Side-chain swaps in a minibinder against a LIM zinc-binding domain-containing protein

The target was a bacterial LIM zinc-binding domain-containing protein.

Target sequence: MDRANKPLPNDWRRQGQERYLRGVRLIPRAYRPYRPGWEHDHCEFCGAKFSCHEGDLKDGYSTEDGYHWLCAQCFADFKDEFAWELGEEVPEEPG

Starting binder sequence: NRLAEKMARLFKRLPEKLEGEYVRILERILERYRRNGANIVVEINGRRVRFSESDFKFLGHVLERFANLPDPEEENFRITMEHFLEQQ

All structures and binding outcomes described here were predicted by computation, and none was measured in an experiment.

Trial 1. The starting design, the first reference, received L3R/S54Q. Binder Leu3, in helix 1, had no lasting target contact, while Ser54, early in helix 3, lay against target Trp38 and His40 and hydrogen-bonded to the latter's side chain and backbone. The pair was predicted to boost binding and became the reference. Gln54 kept both ring contacts but bonded to the backbone of target Glu39, and Arg3 grazed target Tyr67. Binder Arg50 lost its salt bridge to Glu39, and binder Glu53 its contact with Trp38. Neither swap could be credited alone.

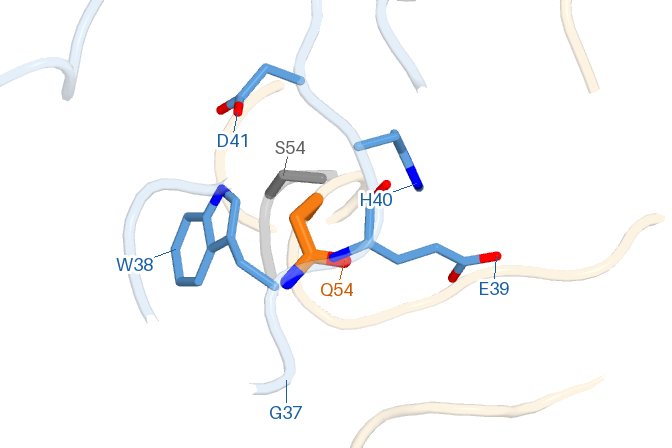
S54Q beside target Trp38, Glu39 and His40, with the old side chain in gray, the new one in orange and target residues in blue. Dashes in these pictures mark polar contacts in a single prediction; some don't hold up in repeat predictions, and the text doesn't count them.

Trial 2. K57I/F66Y altered two residues of helix 3. Binder Lys57 had touched target Trp38 and Tyr67, formed a salt bridge with Asp41 and bonded to the Tyr67 backbone; binder Phe66 had rested on target Gln15. The swaps were predicted to be tolerated, without gain, and were not kept. Ile57 retained only the Trp38 contact, Tyr66 stayed on Gln15, and binder His61 lost its hydrogen bond to target Glu44. The lost polar contacts may have been worth little, or been offset by other effects.

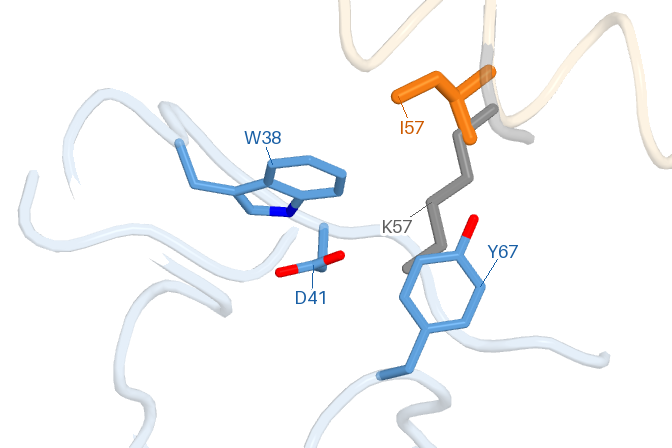
K57I with target Trp38, Asp41 and Tyr67.

Trial 3. S52E/Q54P changed the entrance to helix 3, where binder loop residue Ser52 had brushed target Glu39 and His40, and Gln54 had contacted target Trp38, His40 and the Glu39 backbone. Predicted to stabilize the complex, this variant became the reference. Glu52 settled against His40, although near the like charge of Glu39. Pro54 met both rings without the hydrogen bond, and binder Glu53 regained Trp38. Proline often suits the first turn of a helix and may have steadied this one, but Glu52 could also have contributed.

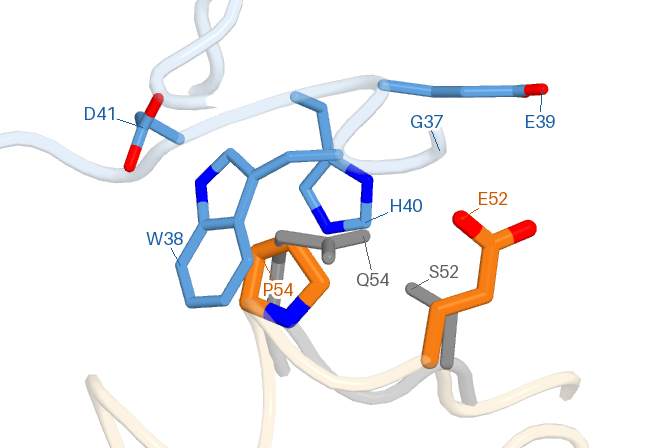
S52E/Q54P with target Trp38, Glu39 and His40.

Trial 4. F58Y added a hydroxyl to binder Phe58, a helix 3 residue lying against target His42 and Gly47. The swap was predicted to be advantageous and was carried forward. Tyr58 touched the same two residues and showed no new hydrogen bond, so the contacts did not explain the gain.

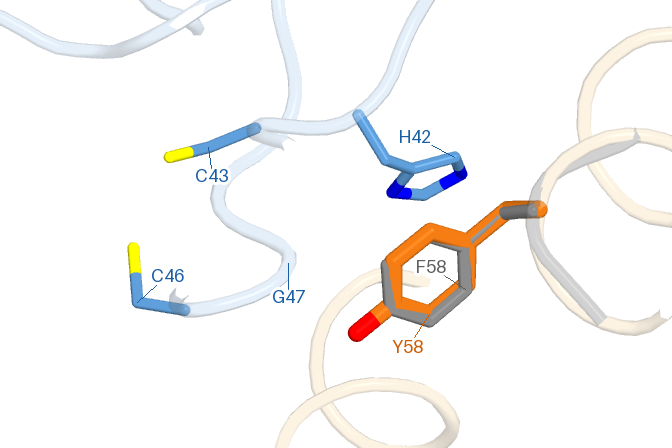
F58Y among target His42, Cys43, Cys46 and Gly47.

Trial 5. P54S/H61S placed two serines in helix 3. Binder Pro54 had leaned on target Trp38 and His40, and binder His61 had hydrogen-bonded to target Glu44. Together they were predicted to diminish binding, and the reference stood. Ser54 kept the ring contacts and added hydrogen bonds to target Glu39 and the His40 backbone, while binder Glu52 gained contact with Glu39. Ser61 scarcely reached Glu44. The added bonds apparently did not repay the loss of proline's rigidity, the histidine contact, or both.

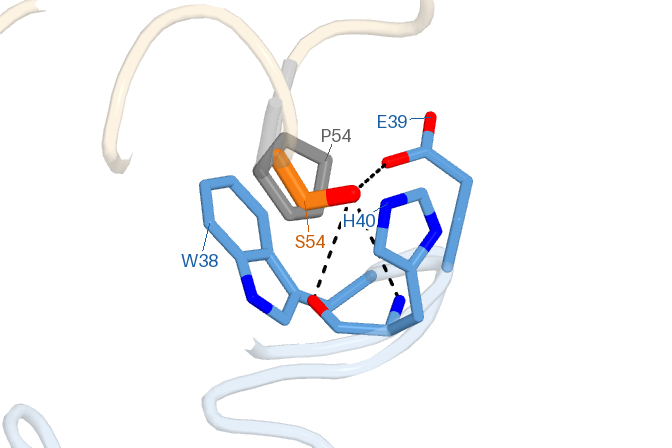
P54S with target Trp38, Glu39 and His40.

Trial 6. I79K introduced a charge in helix 4, where binder Ile79 had rested against target Trp12. Predicted binding was essentially unchanged, and isoleucine was retained. Lys79 also lay on Trp12, suggesting that the hydrocarbon portion of lysine could stand in for isoleucine against the indole ring.

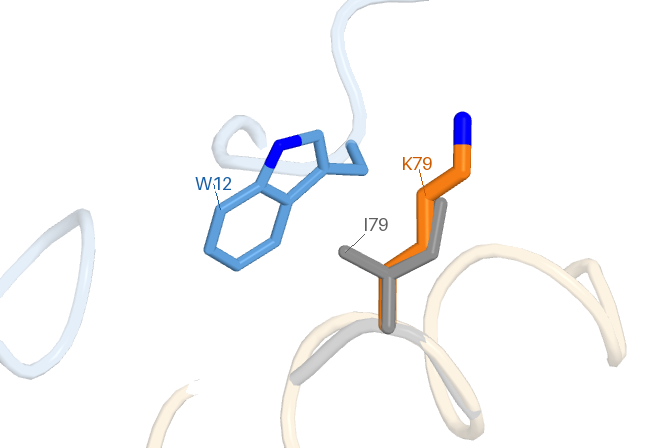
I79K next to target Trp12.

Trial 7. P54N replaced only binder Pro54, the neighbor of target Trp38 and His40. It was predicted to destabilize the complex severely and was discarded. Asn54 still met both rings and bonded to the side chain and backbone of His40, whereas binder Glu52 lost a hydrogen bond to that histidine. Asparagine is more flexible than proline and a poor helix former, so local backbone shape probably mattered more than extra hydrogen bonds.

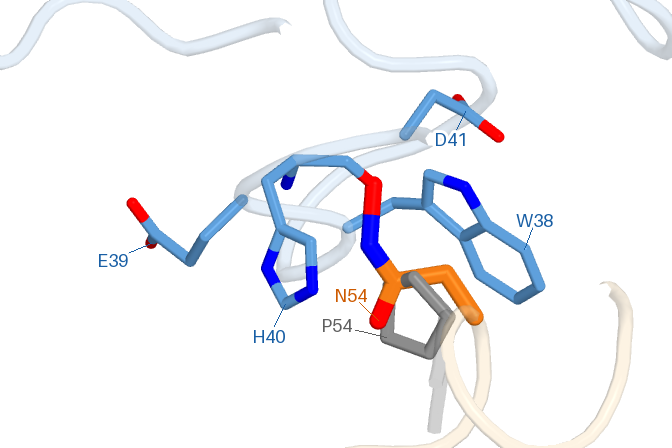
P54N with target Trp38, Glu39, His40 and Asp41.

Trial 8. Y58F/H61S removed the hydroxyl from binder Tyr58, which lay on target His42 and Gly47, and shortened binder His61, the partner of target Glu44. The combination was predicted to be neutral, leaving the reference in place. Phe58 preserved the packing, and Ser61 made only glancing contact with Glu44. This pointed to P54S as the likelier cause of the loss in trial 5. It also suggested that the advantage of Tyr58 depended on its surroundings.

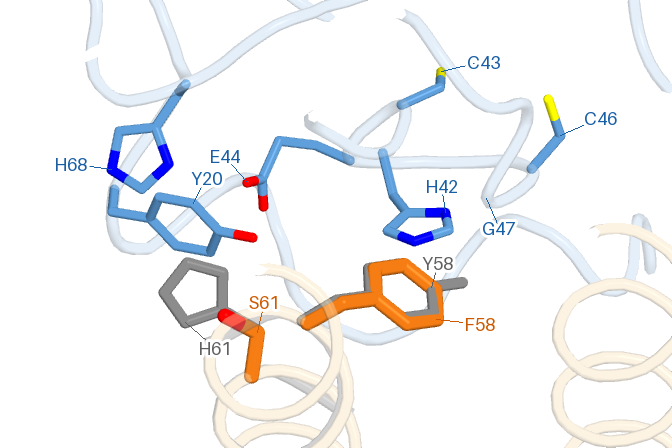
Y58F/H61S with target His42, Glu44 and Gly47.

Trial 9. E53L/F66N changed opposite ends of helix 3, where binder Glu53 had touched target Trp38 and binder Phe66 had covered target Gln15. The pair was predicted to be highly damaging and was dropped. The variant could not be placed reliably on the target, so its contacts were unknown. Losing a helix-stabilizing negative charge at one end, or a large aromatic ring at the other, may have been responsible.

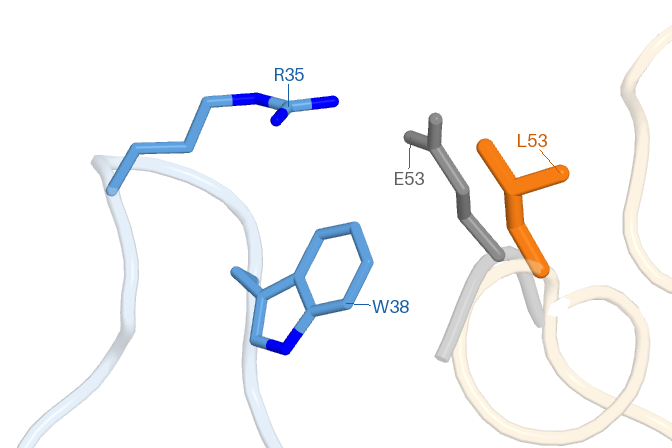
E53L, overlaid on the pose of the reference, near target Arg35 and Trp38.

Trial 10. E53H/L69Y substituted rings for binder Glu53, beside target Trp38, and binder Leu69, a loop residue against target Gln15. These swaps were predicted to diminish binding sharply, and neither was adopted. His53 still touched Trp38, and Tyr69 reached target Gly16 as well as Gln15, so the contacts offered no clear cause. This trial and the previous one both removed Glu53, hinting that the glutamate mattered, although neither isolated it.

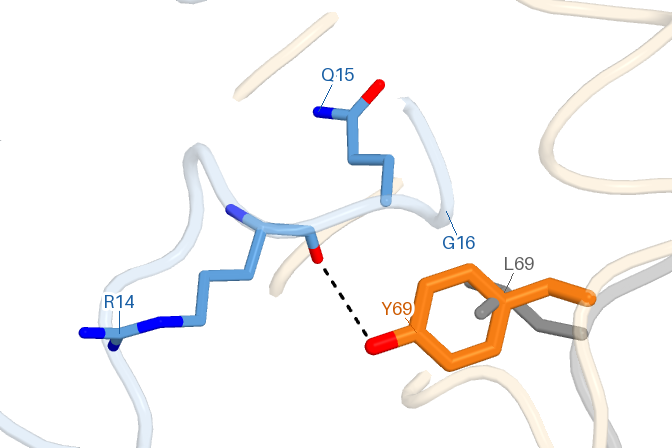
L69Y with target Arg14, Gln15 and Gly16.

Trial 11. P54G/Y58F trimmed binder Pro54, which contacted target Trp38 and His40, and binder Tyr58, which contacted target His42 and Gly47. The reference was kept, as the pair was predicted to destabilize the complex greatly. Phe58 held its contacts, but Gly54 only skimmed the target. Binder Arg65 and Thr80 lost hydrogen bonds to target Gln15, and Arg65 lost its salt bridge to target Glu44, although binder Arg3, Arg65 and Asn76 gained other contacts. Since Phe58 had been tolerated in trial 8, the small, flexible glycine was the likelier cause.

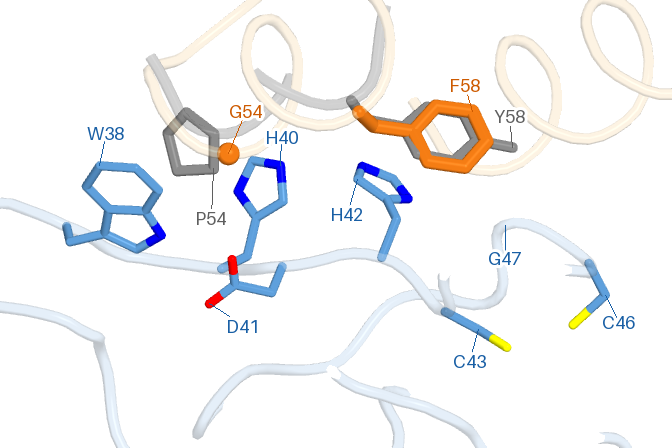
P54G/Y58F with target Trp38, His40, His42 and Gly47.

Trial 12. K57S/F84Q affected helices 3 and 4. Binder Lys57 had engaged target Trp38, Asp41 and Tyr67, and binder Phe84 had pressed against target His42. The swaps were predicted to be severely damaging and were set aside. No dependable arrangement of the complex emerged. Isoleucine had been tolerated at position 57 in trial 2, so loss of charge alone seemed an insufficient explanation; lost nonpolar bulk at either site was more plausible.

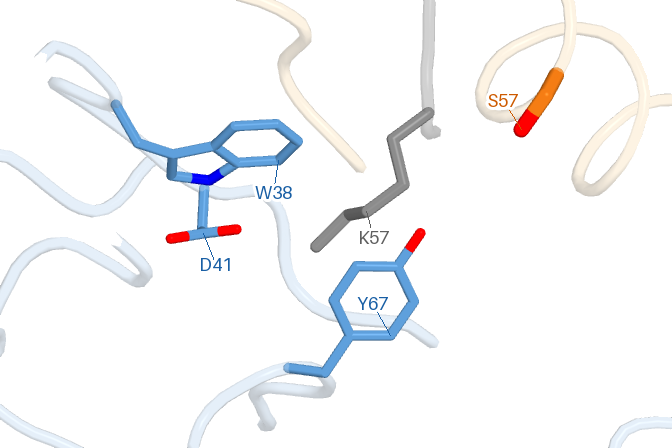
K57S, superimposed on the pose of the reference, with target Trp38, Asp41 and Tyr67.

Trial 13. N1S/H61R changed the binder's first residue, which had no persistent target contact, and its His61, which hydrogen-bonded to target Glu44. The pair was predicted to boost binding, and this design became the reference. Arg61 formed a salt bridge with Glu44 and lay against target Tyr20, while Ser1 found no steady partner. Arginine's reach and charge offered a possible reason, though its effect was not separated from that of N1S.

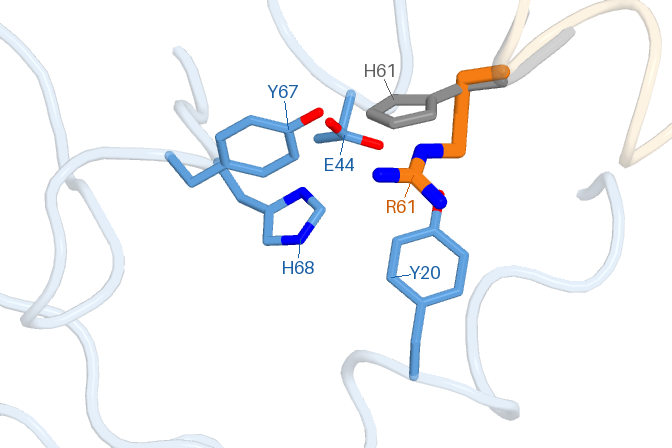
H61R with target Tyr20 and Glu44.

Trial 14. F56M exchanged binder Phe56, which belonged to helix 3 but made no sustained contact with the target. The swap was predicted to leave binding much as it was and was not retained. Met56 likewise did not engage the target, and one sizable hydrophobic residue presumably served the binder about as well as the other.

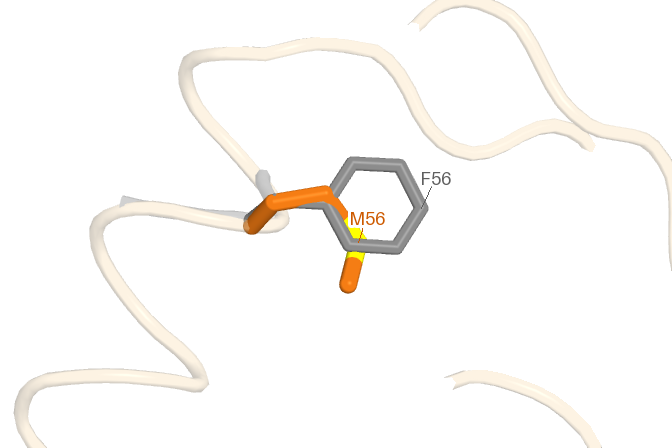
F56M, with no target residue near enough to be drawn.

Trial 15. R61S shortened binder Arg61, which had rested on target Tyr20 and paired with target Glu44. It was predicted to be tolerated, with no clear gain or loss, so arginine stayed. Ser61 hardly touched Glu44. The arginine contacts therefore appeared dispensable, perhaps because a salt bridge must repay the cost of stripping water from both charges. This weakened the case for crediting trial 13 to Arg61 alone.

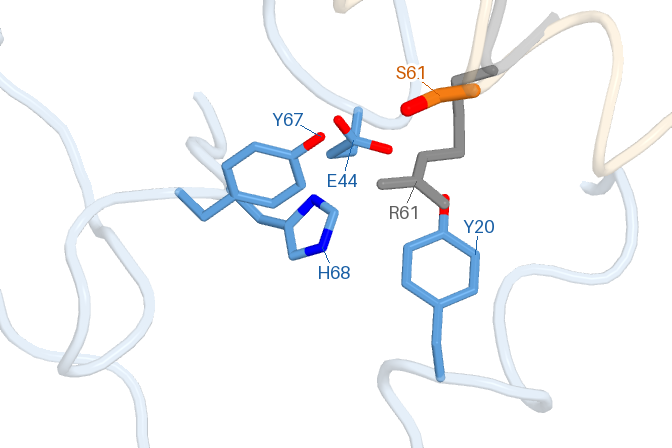
R61S with target Tyr20 and Glu44.

Trial 16. V41I/F77L altered binder Val41 in strand 1 and Phe77 in helix 4, neither in regular contact with the target. The predicted effect was negligible, and the reference did not change. Both new residues also stayed out of the interface, although binder Arg61 lost its salt bridge to target Glu44, again suggesting that this bridge contributed little.

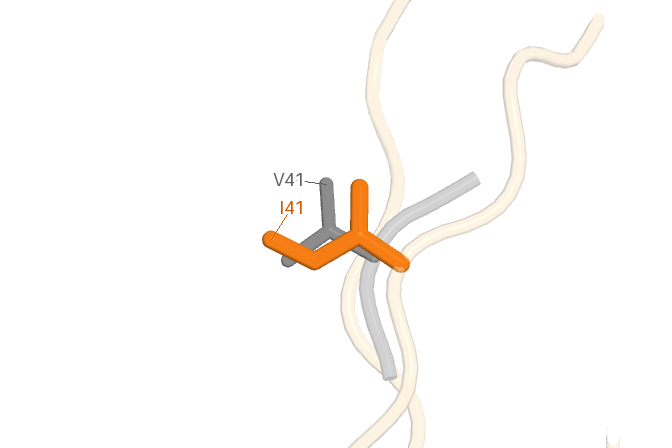
V41I, with no target residue within drawing range.

The best design was the reference established in trial 13. It carried N1S/L3R/S52E/S54P/F58Y/H61R relative to the start and was predicted to form a far more stable complex, with a confidently modelled interface.

Final binder sequence: SRRAEKMARLFKRLPEKLEGEYVRILERILERYRRNGANIVVEINGRRVRFEEPDFKYLGRVLERFANLPDPEEENFRITMEHFLEQQ

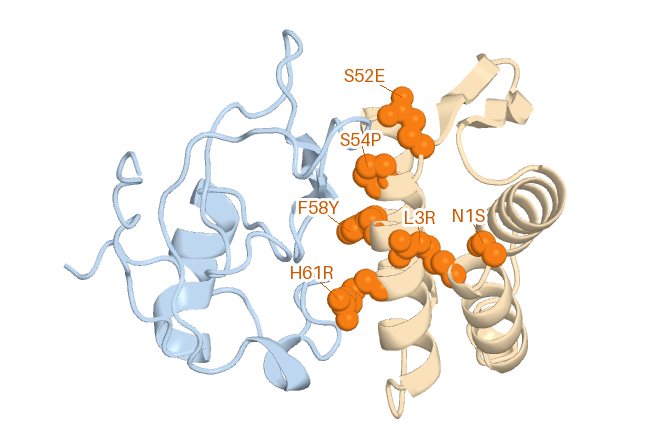
The whole final complex, with the target in pale blue, the binder in pale orange and side chains that differ from the start as orange spheres.

The predictions favored a binder that met this target through helices 3 and 4. The clearest preference was at binder position 54, where proline lay against target Trp38 and His40, flanked by binder Glu52 and Glu53 and by Asp55, which hydrogen-bonded to target His40 and His42. The favored designs also had a substantial side chain at 57 against target Trp38, and aromatic rings at 58 and 84 against target His42, with tyrosine preferred at 58 in the only direct comparison. Binder Arg65, an aromatic residue at 66, Leu69 and Thr80 surrounded target Gln15, while binder Asn76, Ile79, Thr80 and His83 gathered around target Trp12. Of these residues, Asp55, Arg65, Asn76, Thr80 and His83 were never varied, so their roles rested on modelled contacts alone. Binder positions 61 and 79 were permissive, accepting serine and lysine respectively.

The predictions argued against asparagine at binder position 54, and probably glycine or serine, even where hydrogen bonds were gained. On the evidence of paired swaps only, they also discouraged replacing Glu53, putting tyrosine at 69, or placing smaller polar residues at 57, 66 and 84.